The target is the ribonuclease P protein component from Cryptobacteroides.

Target sequence: MDSRLSKTFTKRERLCGKGAISRLLSKGLSGYAGCIRFTCMPDNGDVCDRILVSVPKKLFRRAVKRNLLKRRIRESFRLQKHCLGDAACSDIMFVYNSKEVKSFNEVYQSIGKALETIRGAGRKSIPDRCSDNCPDAGGTSGDRESD

Starting binder sequence: NPSAEDIMDFFQSIIRSGDYTKKDIRRLKSMLRQFKESNPEVDDDDDELFGGYTLSELLTYADILENA

Computed backbone of the complex, before any changes:
């Protein structure tokens, strides 16, 4: 069963364990997309992608807001994980990176951009620039002839 | 007072091994806090002192590791 074609989010799709998380932080490749910082380690040896979602306490001291944003991130992944296609399953960390409570639509778009970056580069989605404030970073997409 | 180099050495030892304790993470958080107090002019988002990491990121990762 291809977990990416299902629009569910199961317990197995949760990244846990000190070893897996340490490896992700040590060897994973990072990037930014909208209100999301992500870190990805491809080829996790499992039958599904596994994700970790974090909303920093320094940004939101109240658990209600942090839990709301975590749900928006998980829901956004659940609905868009098919965008990863047939690539080997990945461990992915999503960290919320905004002082504002972004709408579901903004989180959805940010997660979508992160997933496209992860899929599009295959192996090099990560060493992108520092945090960018520019929502339309598409200017680095190379030589497209069409306007 | 820990230097940025001391912090990075310790952080790397934790994530390289994957065999860290809750005490190790509390020590890391203490080092980060002490650094911030000793260096108030350093922006939490400065990425030049910590090998491409920021103070903000290291604090977030410490929380993640603690709850892993």
């Amino acid at each position: 069963m291809d977990s990416r074609l299902s629009k569910t989010f199961t317990k197995r799709e949760r990244l846990c364990g000190k070893g897996a998380i340490s490896r992700l932080l040590s060897k994973g490749l990072s990037g930014y997309a909208g209100c999301i910082r992500f870190t990805c380690m491809p080829d996790n040896g499992d039958v599904c992608d596994r994700i970790l979602v974090s909303v920093p306490k320094k940004l939101f001291r109240r658990a209600v807001k942090r839990n709301l944003l975590k749900r928006r991130i998980r829901e956004s992944f659940r609905l868009q994980k098919h965008c990863l296609g047939d690539a080997a399953c990945s461990d992915i960390m999503f960290v919320y990176n905004s002082k504002e409570v972004k709408s579901f639509n903004e989180v959805y778009q940010s997660i979508g951009k992160a997933l496209e970056t992860i899929r599009g580069a295959g192996r090099k989605s990560i060493p992108d620039r520092c945090s960018d404030n520019c929502p339309d970073a598409g200017g680095t997409s190379g030589d497209r002839e069409s306007d | 007072n820990p230097s940025a180099e001391d912090i990075m050495d310790f952080f790397q030892s934790i994530i390289r091994s994957g065999d860290y304790t809750k005490k190790d993470i509390r020590r890391l958080k203490s080092m980060l806090r002490q650094f911030k107090e000793s260096n108030p002019e350093v922006d939490d988002d400065d990425d030049e002192l910590f090998g491409g990491y920021t103070l903000s990121e290291l604090l977030t990762y410490a929380d993640i590791l603690e709850n892993a």

All structures and binding effects here come from computation, not experiment.

Should Y20L+Y61F+I64Y be avoided?

Result: Yes, predicted binding drops, and no reliable pose emerges. In the starting binder, loop residue Tyr20 contacts target Lys18. In helix 3, Tyr61 rests on target Leu25 and Met93 and hydrogen-bonds to Arg37, while Ile64 sits against target Leu52 and Ser54. No single swap can be blamed, and the starting binder remains the parent sequence.

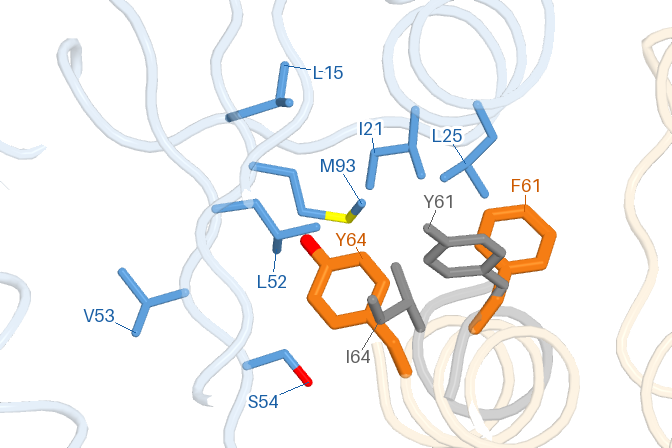
Y61F and I64Y overlaid on the parent pose near target Leu25, Leu52, Ser54 and Met93, with old side chains gray, new ones orange and target residues blue. Throughout, dashed lines are the polar contacts of just the one model drawn; the description keeps to bonds found in a majority of the models.

Could Y61L weaken the interaction with the target?

Result: Yes, it likely weakens it, leaving the pose uncertain. Leucine is hydrophobic, but lacks both the broad ring that covers target Leu25 and Met93 and the hydroxyl that reaches Arg37. Either loss could matter.

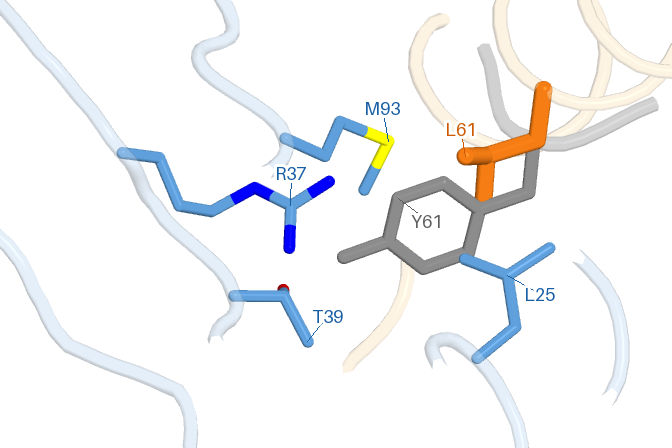
Y61L beside target Leu25, Arg37 and Met93.

So if I introduce I15A+Y20A+E57K, does predicted binding go down?

Result: Yes, it drops, with no dependable pose. The alanines shrink binder Ile15, in helix 1 against target Leu25 and Ser26, and binder Tyr20. Helix 3's Glu57 hydrogen-bonds to target Tyr32 and forms a salt bridge with Arg37, which lysine could repel. These effects cannot be separated.

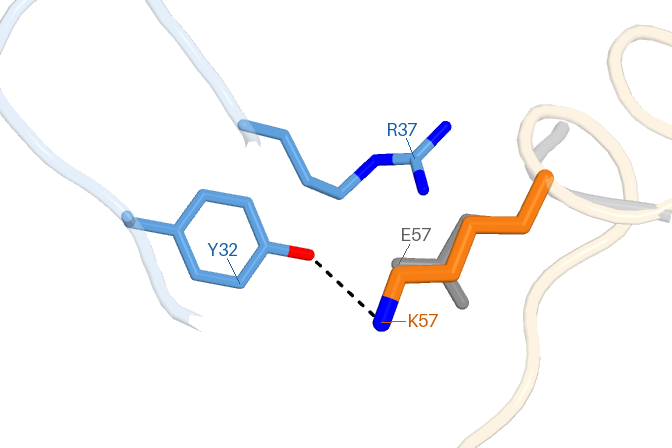
E57K beside target Tyr32 and Arg37.

Should I15Y+G18D be avoided?

Result: Yes, computed binding falls and the binder cannot be placed with confidence. Tyrosine may be too bulky against target Leu25 and Ser26. Alternatively, the binder's loop may need the flexibility of Gly18, which only grazes target Lys18 and Ser22.

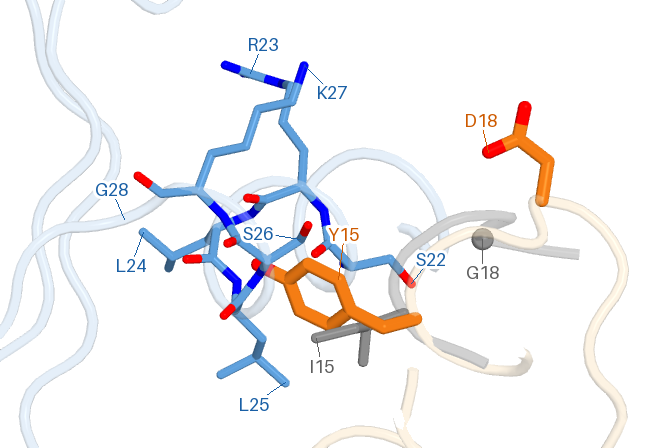
I15Y and G18D overlaid on the parent pose near target Ser22, Leu25 and Ser26.

Could Y20R+Y61K+A68R weaken the interaction?

Result: Yes, it is expected to, and the pose is unresolved. Binder Tyr20 and the terminal Ala68 both touch target Lys18, while Tyr61 meets target Arg37. Adding positive charge beside these basic residues plausibly causes repulsion.

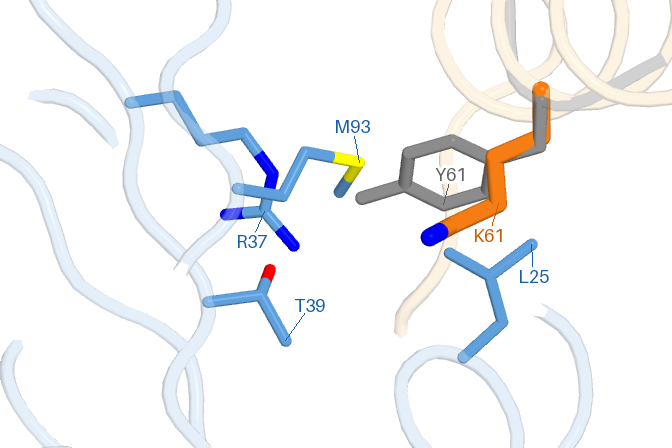
Y61K overlaid on the parent pose near target Leu25, Arg37 and Met93.

If I introduce I15V+G18Y+L65V, does predicted binding go down?

Result: Yes, it declines, without a trustworthy pose. Binder Ile15 and helix 3's Leu65 both lean on target Leu25, and valine shortens each, while tyrosine replaces a flexible loop glycine. Which change matters is unclear.

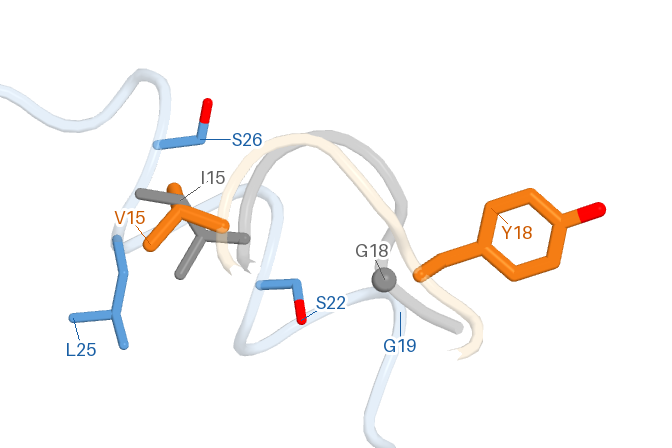
I15V and G18Y overlaid on the parent pose near target Ser22, Leu25 and Ser26.

Should E57Q be avoided?

Result: No, it greatly boosts predicted binding, and this design becomes the parent sequence. Binder Gln57 keeps the hydrogen bond to target Tyr32 and the packing against Arg37, but gives up the salt bridge. The contacts do not explain the gain, though a neutral amide may be cheaper to bury than a carboxylate.

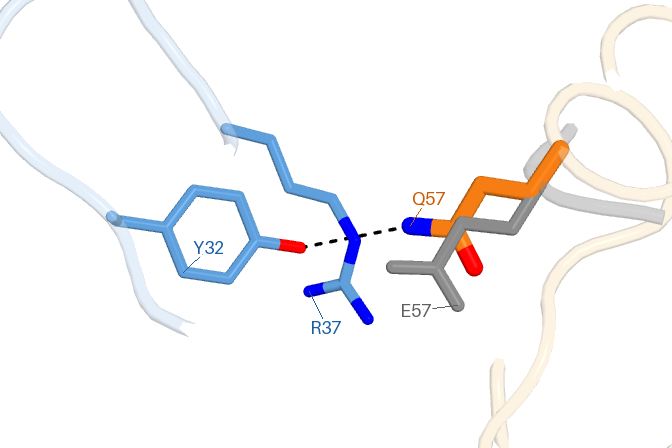
E57Q beside target Tyr32 and Arg37.

Could L65I weaken the interaction?

Result: Yes, it likely weakens it severely, and no convincing pose remains. Binder Leu65 rests on target Leu25. Isoleucine is the same size but branches next to the backbone, which may suit both the helix and this contact less well.

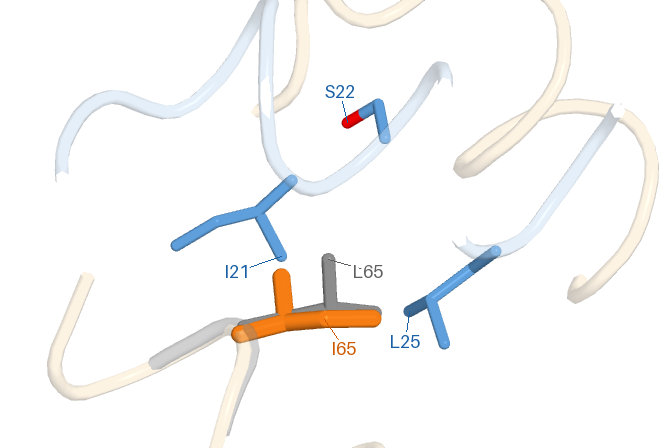
L65I overlaid on the parent pose near target Ile21, Ser22 and Leu25.

So if I introduce I64F, does predicted binding go down?

Result: Yes, it drops sharply, and the pose becomes uncertain. Binder Ile64 fits against the target's strand residues Leu52 and Ser54, where a rigid aromatic ring is probably the wrong shape.

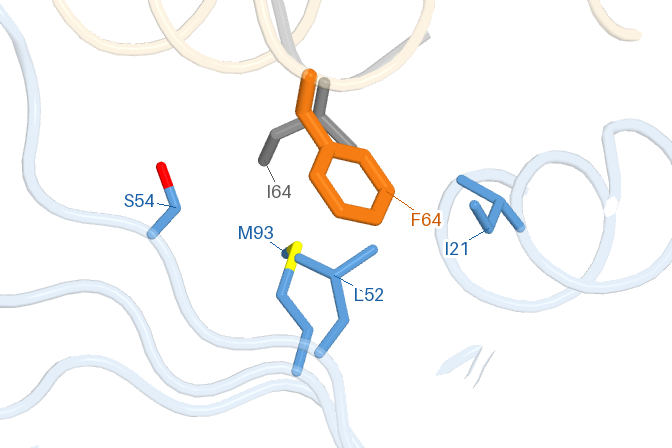
I64F overlaid on the parent pose near target Leu52 and Ser54.

Should D44S+Y61P be avoided?

Result: Yes, modelled binding falls steeply, with no reliable pose. Serine cannot make the salt bridge between binder loop residue Asp44 and target Lys58. Proline removes the ring at binder position 61 and may distort helix 3. Either could account for the loss.

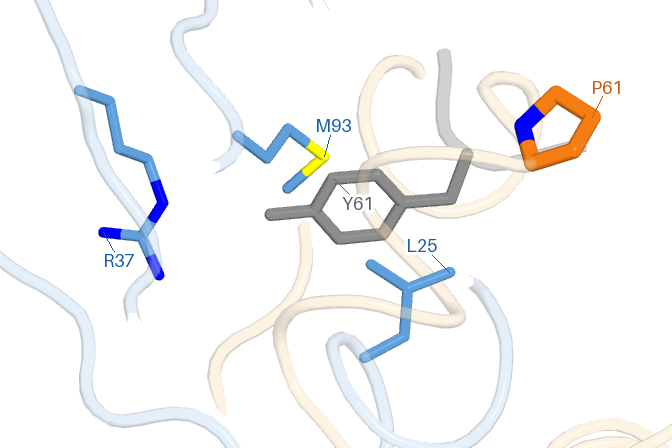
Y61P overlaid on the parent pose near target Leu25, Arg37 and Met93.

Could E5Q+F11Y+D47E weaken the interaction?

Result: Unlikely; it should strengthen it, and all three swaps enter the parent sequence. None of the original binder residues touches the target consistently. Now Tyr11 in helix 1 brushes target Leu25, loop residue Glu47 brushes target Tyr32, and Gln5 still makes no lasting contact. Such faint contacts do not readily explain the gain.

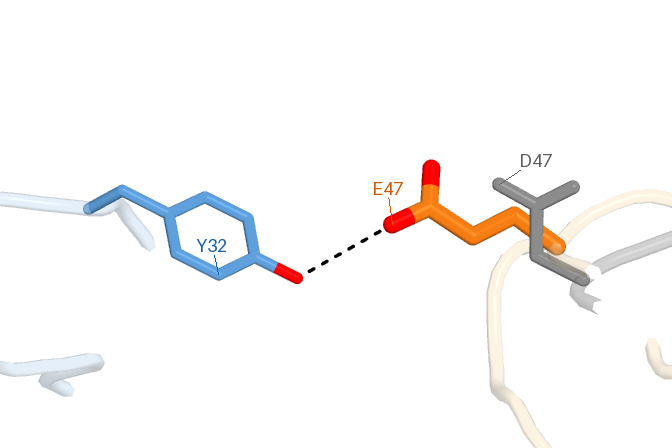
D47E beside target Tyr32.

If I introduce E47V, does predicted binding go down?

Result: No, it holds about steady, and the parent sequence keeps Glu47. Valine loses the light touch on target Tyr32, suggesting that this contact contributes little.

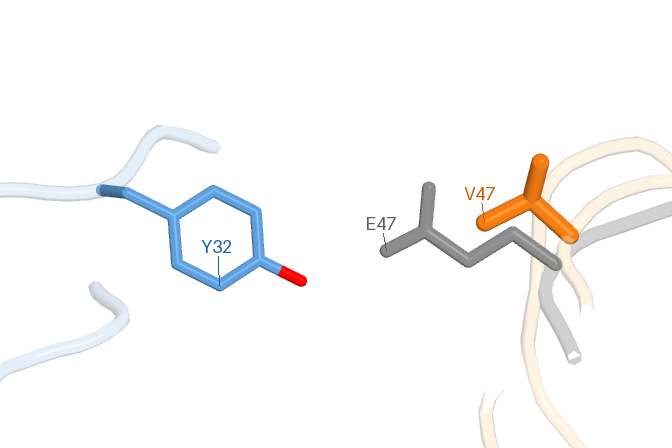
E47V beside target Tyr32.

Should I14L+E47Y+I64M be avoided?

Result: Yes, predicted binding drops heavily and the pose is unresolved. Binder Ile14, in helix 1, only skims target Ser22, and Glu47 is similarly peripheral. Replacing Ile64 with a long, flexible methionine against target Leu52 and Ser54 is the natural suspect, but this design does not isolate it.

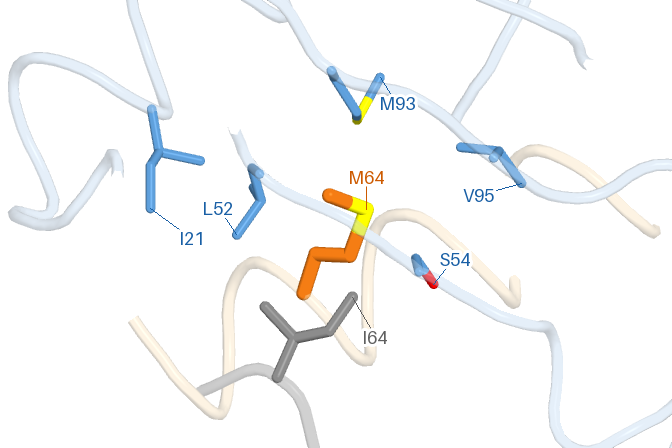
I64M beside target Leu52, Ser54 and Met93.

Could I64Q weaken the interaction?

Result: Yes, a large loss is expected, with no dependable pose. Glutamine brings a polar amide to the spot beside target Leu52. Every replacement tried at binder position 64 is consistent with a need for a compact, branched, nonpolar side chain.

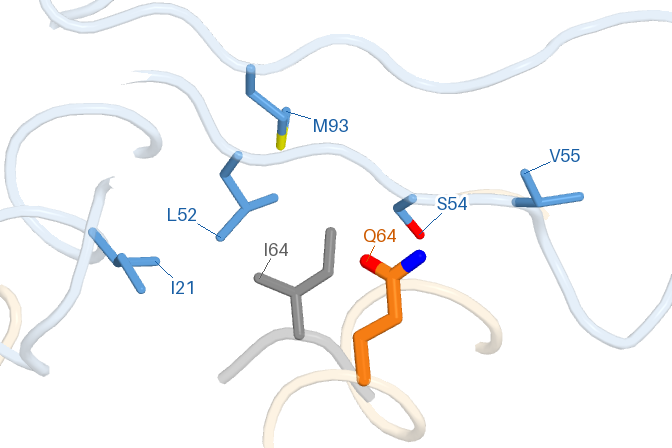
I64Q overlaid on the parent pose near target Leu52 and Ser54.

So if I introduce Y11V+L65I, does predicted binding go down?

Result: Yes, it plunges, and the binder has no clear placement. Both binder positions meet target Leu25, Tyr11 only lightly. L65I alone already causes a large predicted loss in an earlier parent sequence, so little can be concluded about Y11V.

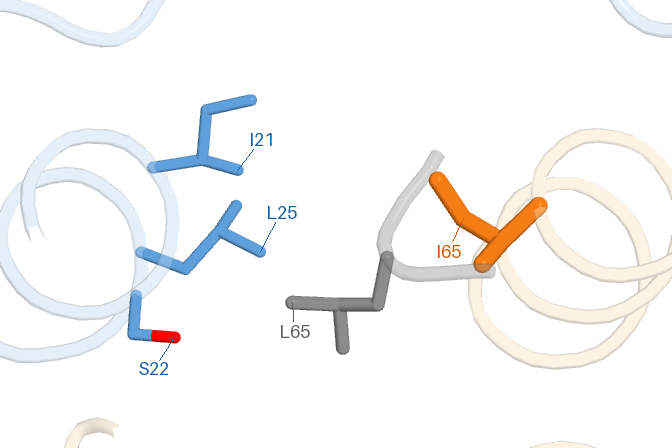
L65I overlaid on the parent pose near target Ile21, Ser22 and Leu25.

Should D45E+Y61L be avoided?

Result: Yes, computed binding drops. Binder Leu61 still contacts target Leu25 and Met93 but cannot hydrogen-bond to Arg37. In the binder's loop, Glu45 loses the slight contact Asp45 has with target Lys58. Binder Thr60 gains packing against target Pro56, apparently without compensating. The decline agrees with Y61L alone, although D45E may contribute.

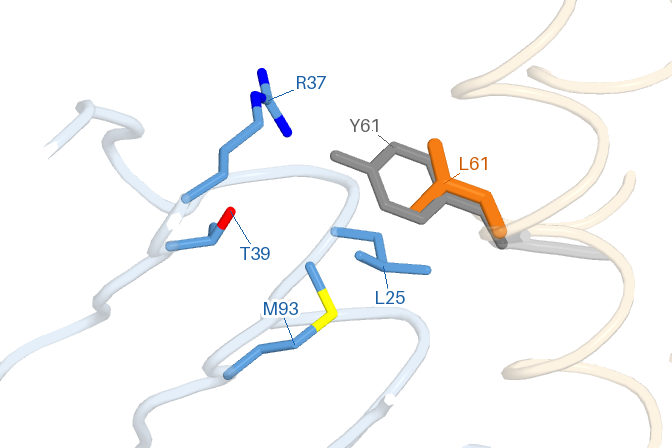
Y61L beside target Leu25, Arg37 and Met93.

Could Y53W weaken the interaction?

Result: Yes, it likely weakens it greatly. Binder loop residue Tyr53 grazes target Leu25, whereas tryptophan grazes target Arg37 instead. That small shift hardly explains the loss; perhaps the larger ring disturbs the loop leading into helix 3.

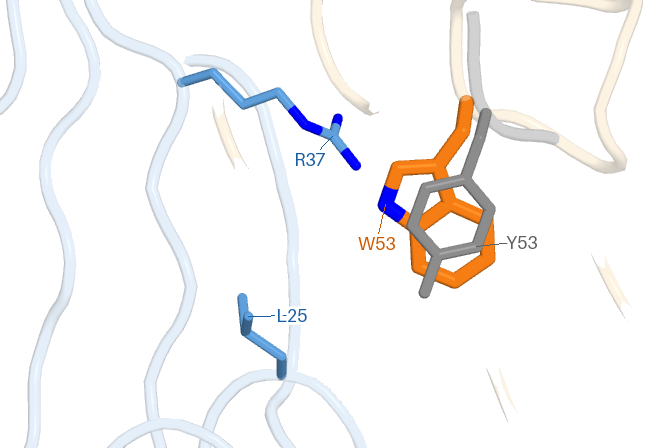
Y53W beside target Leu25 and Arg37.

If I introduce I15V+Y61F, does predicted binding go down?

Result: No, it goes up, and both swaps are kept. Binder Val15 still meets target Leu25 and Ser26. Binder Phe61 stays on target Leu25 and Met93 without the hydrogen bond to Arg37, suggesting that the ring matters more than the hydroxyl. Binder Asp45 gains a salt bridge to target Lys58, while Asp44 keeps its own but loses its packing there. Neither swap earns the credit alone, and their earlier setbacks involve different companion swaps and a different parent sequence.

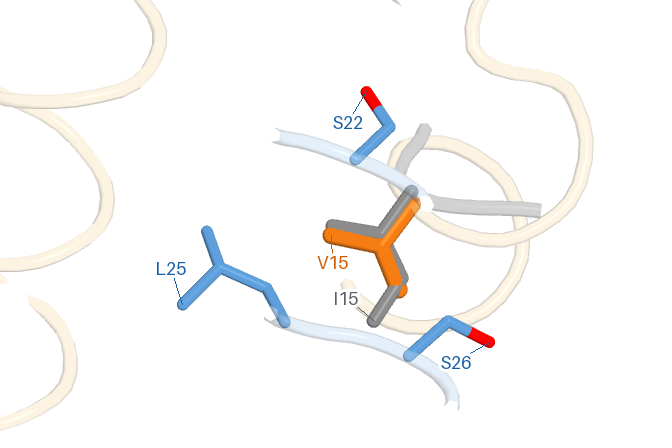
I15V beside target Ser22, Leu25 and Ser26.

The best design overall carries E5Q+F11Y+I15V+D47E+E57Q+Y61F. It is predicted to bind far better than the starting binder, with a confidently modelled interface.

Final binder sequence: NPSAQDIMDFYQSIVRSGDYTKKDIRRLKSMLRQFKESNPEVDDDDEELFGGYTLSQLLTFADILENA

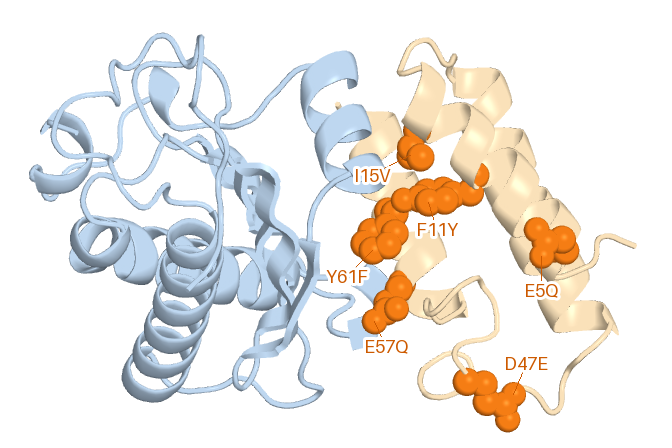
The final complex, with the target pale blue, the binder pale orange and side chains that differ from the start as orange spheres.

For this target, the predictions favor a closely fitted nonpolar core. Binder Val15, Phe61 and Leu65 gather around target Leu25, with Phe61 also covering Met93, and binder Ile64 sits on target Leu52 and Ser54. Position 15 suits a modest aliphatic side chain, 61 an aromatic ring, 64 isoleucine and 65 leucine.

Around that core, they favor neutral glutamine at binder position 57, hydrogen-bonded to target Tyr32. The final model also has binder Asp44, Asp45 and Ser56 engaging target Lys58, binder Tyr20 contacting target Lys18 through packing and a backbone hydrogen bond, and binder Ala68 against target Lys18 and Ile21. Binder position 47 tolerates either glutamate or valine.

The predictions argue against tryptophan at binder position 53, leucine at 61, aromatic or polar residues at 64, and isoleucine at 65. Positive charges near the target's lysines and Arg37, proline in helix 3 and replacements for binder Gly18 also look unfavorable, though these appear only in combined swaps.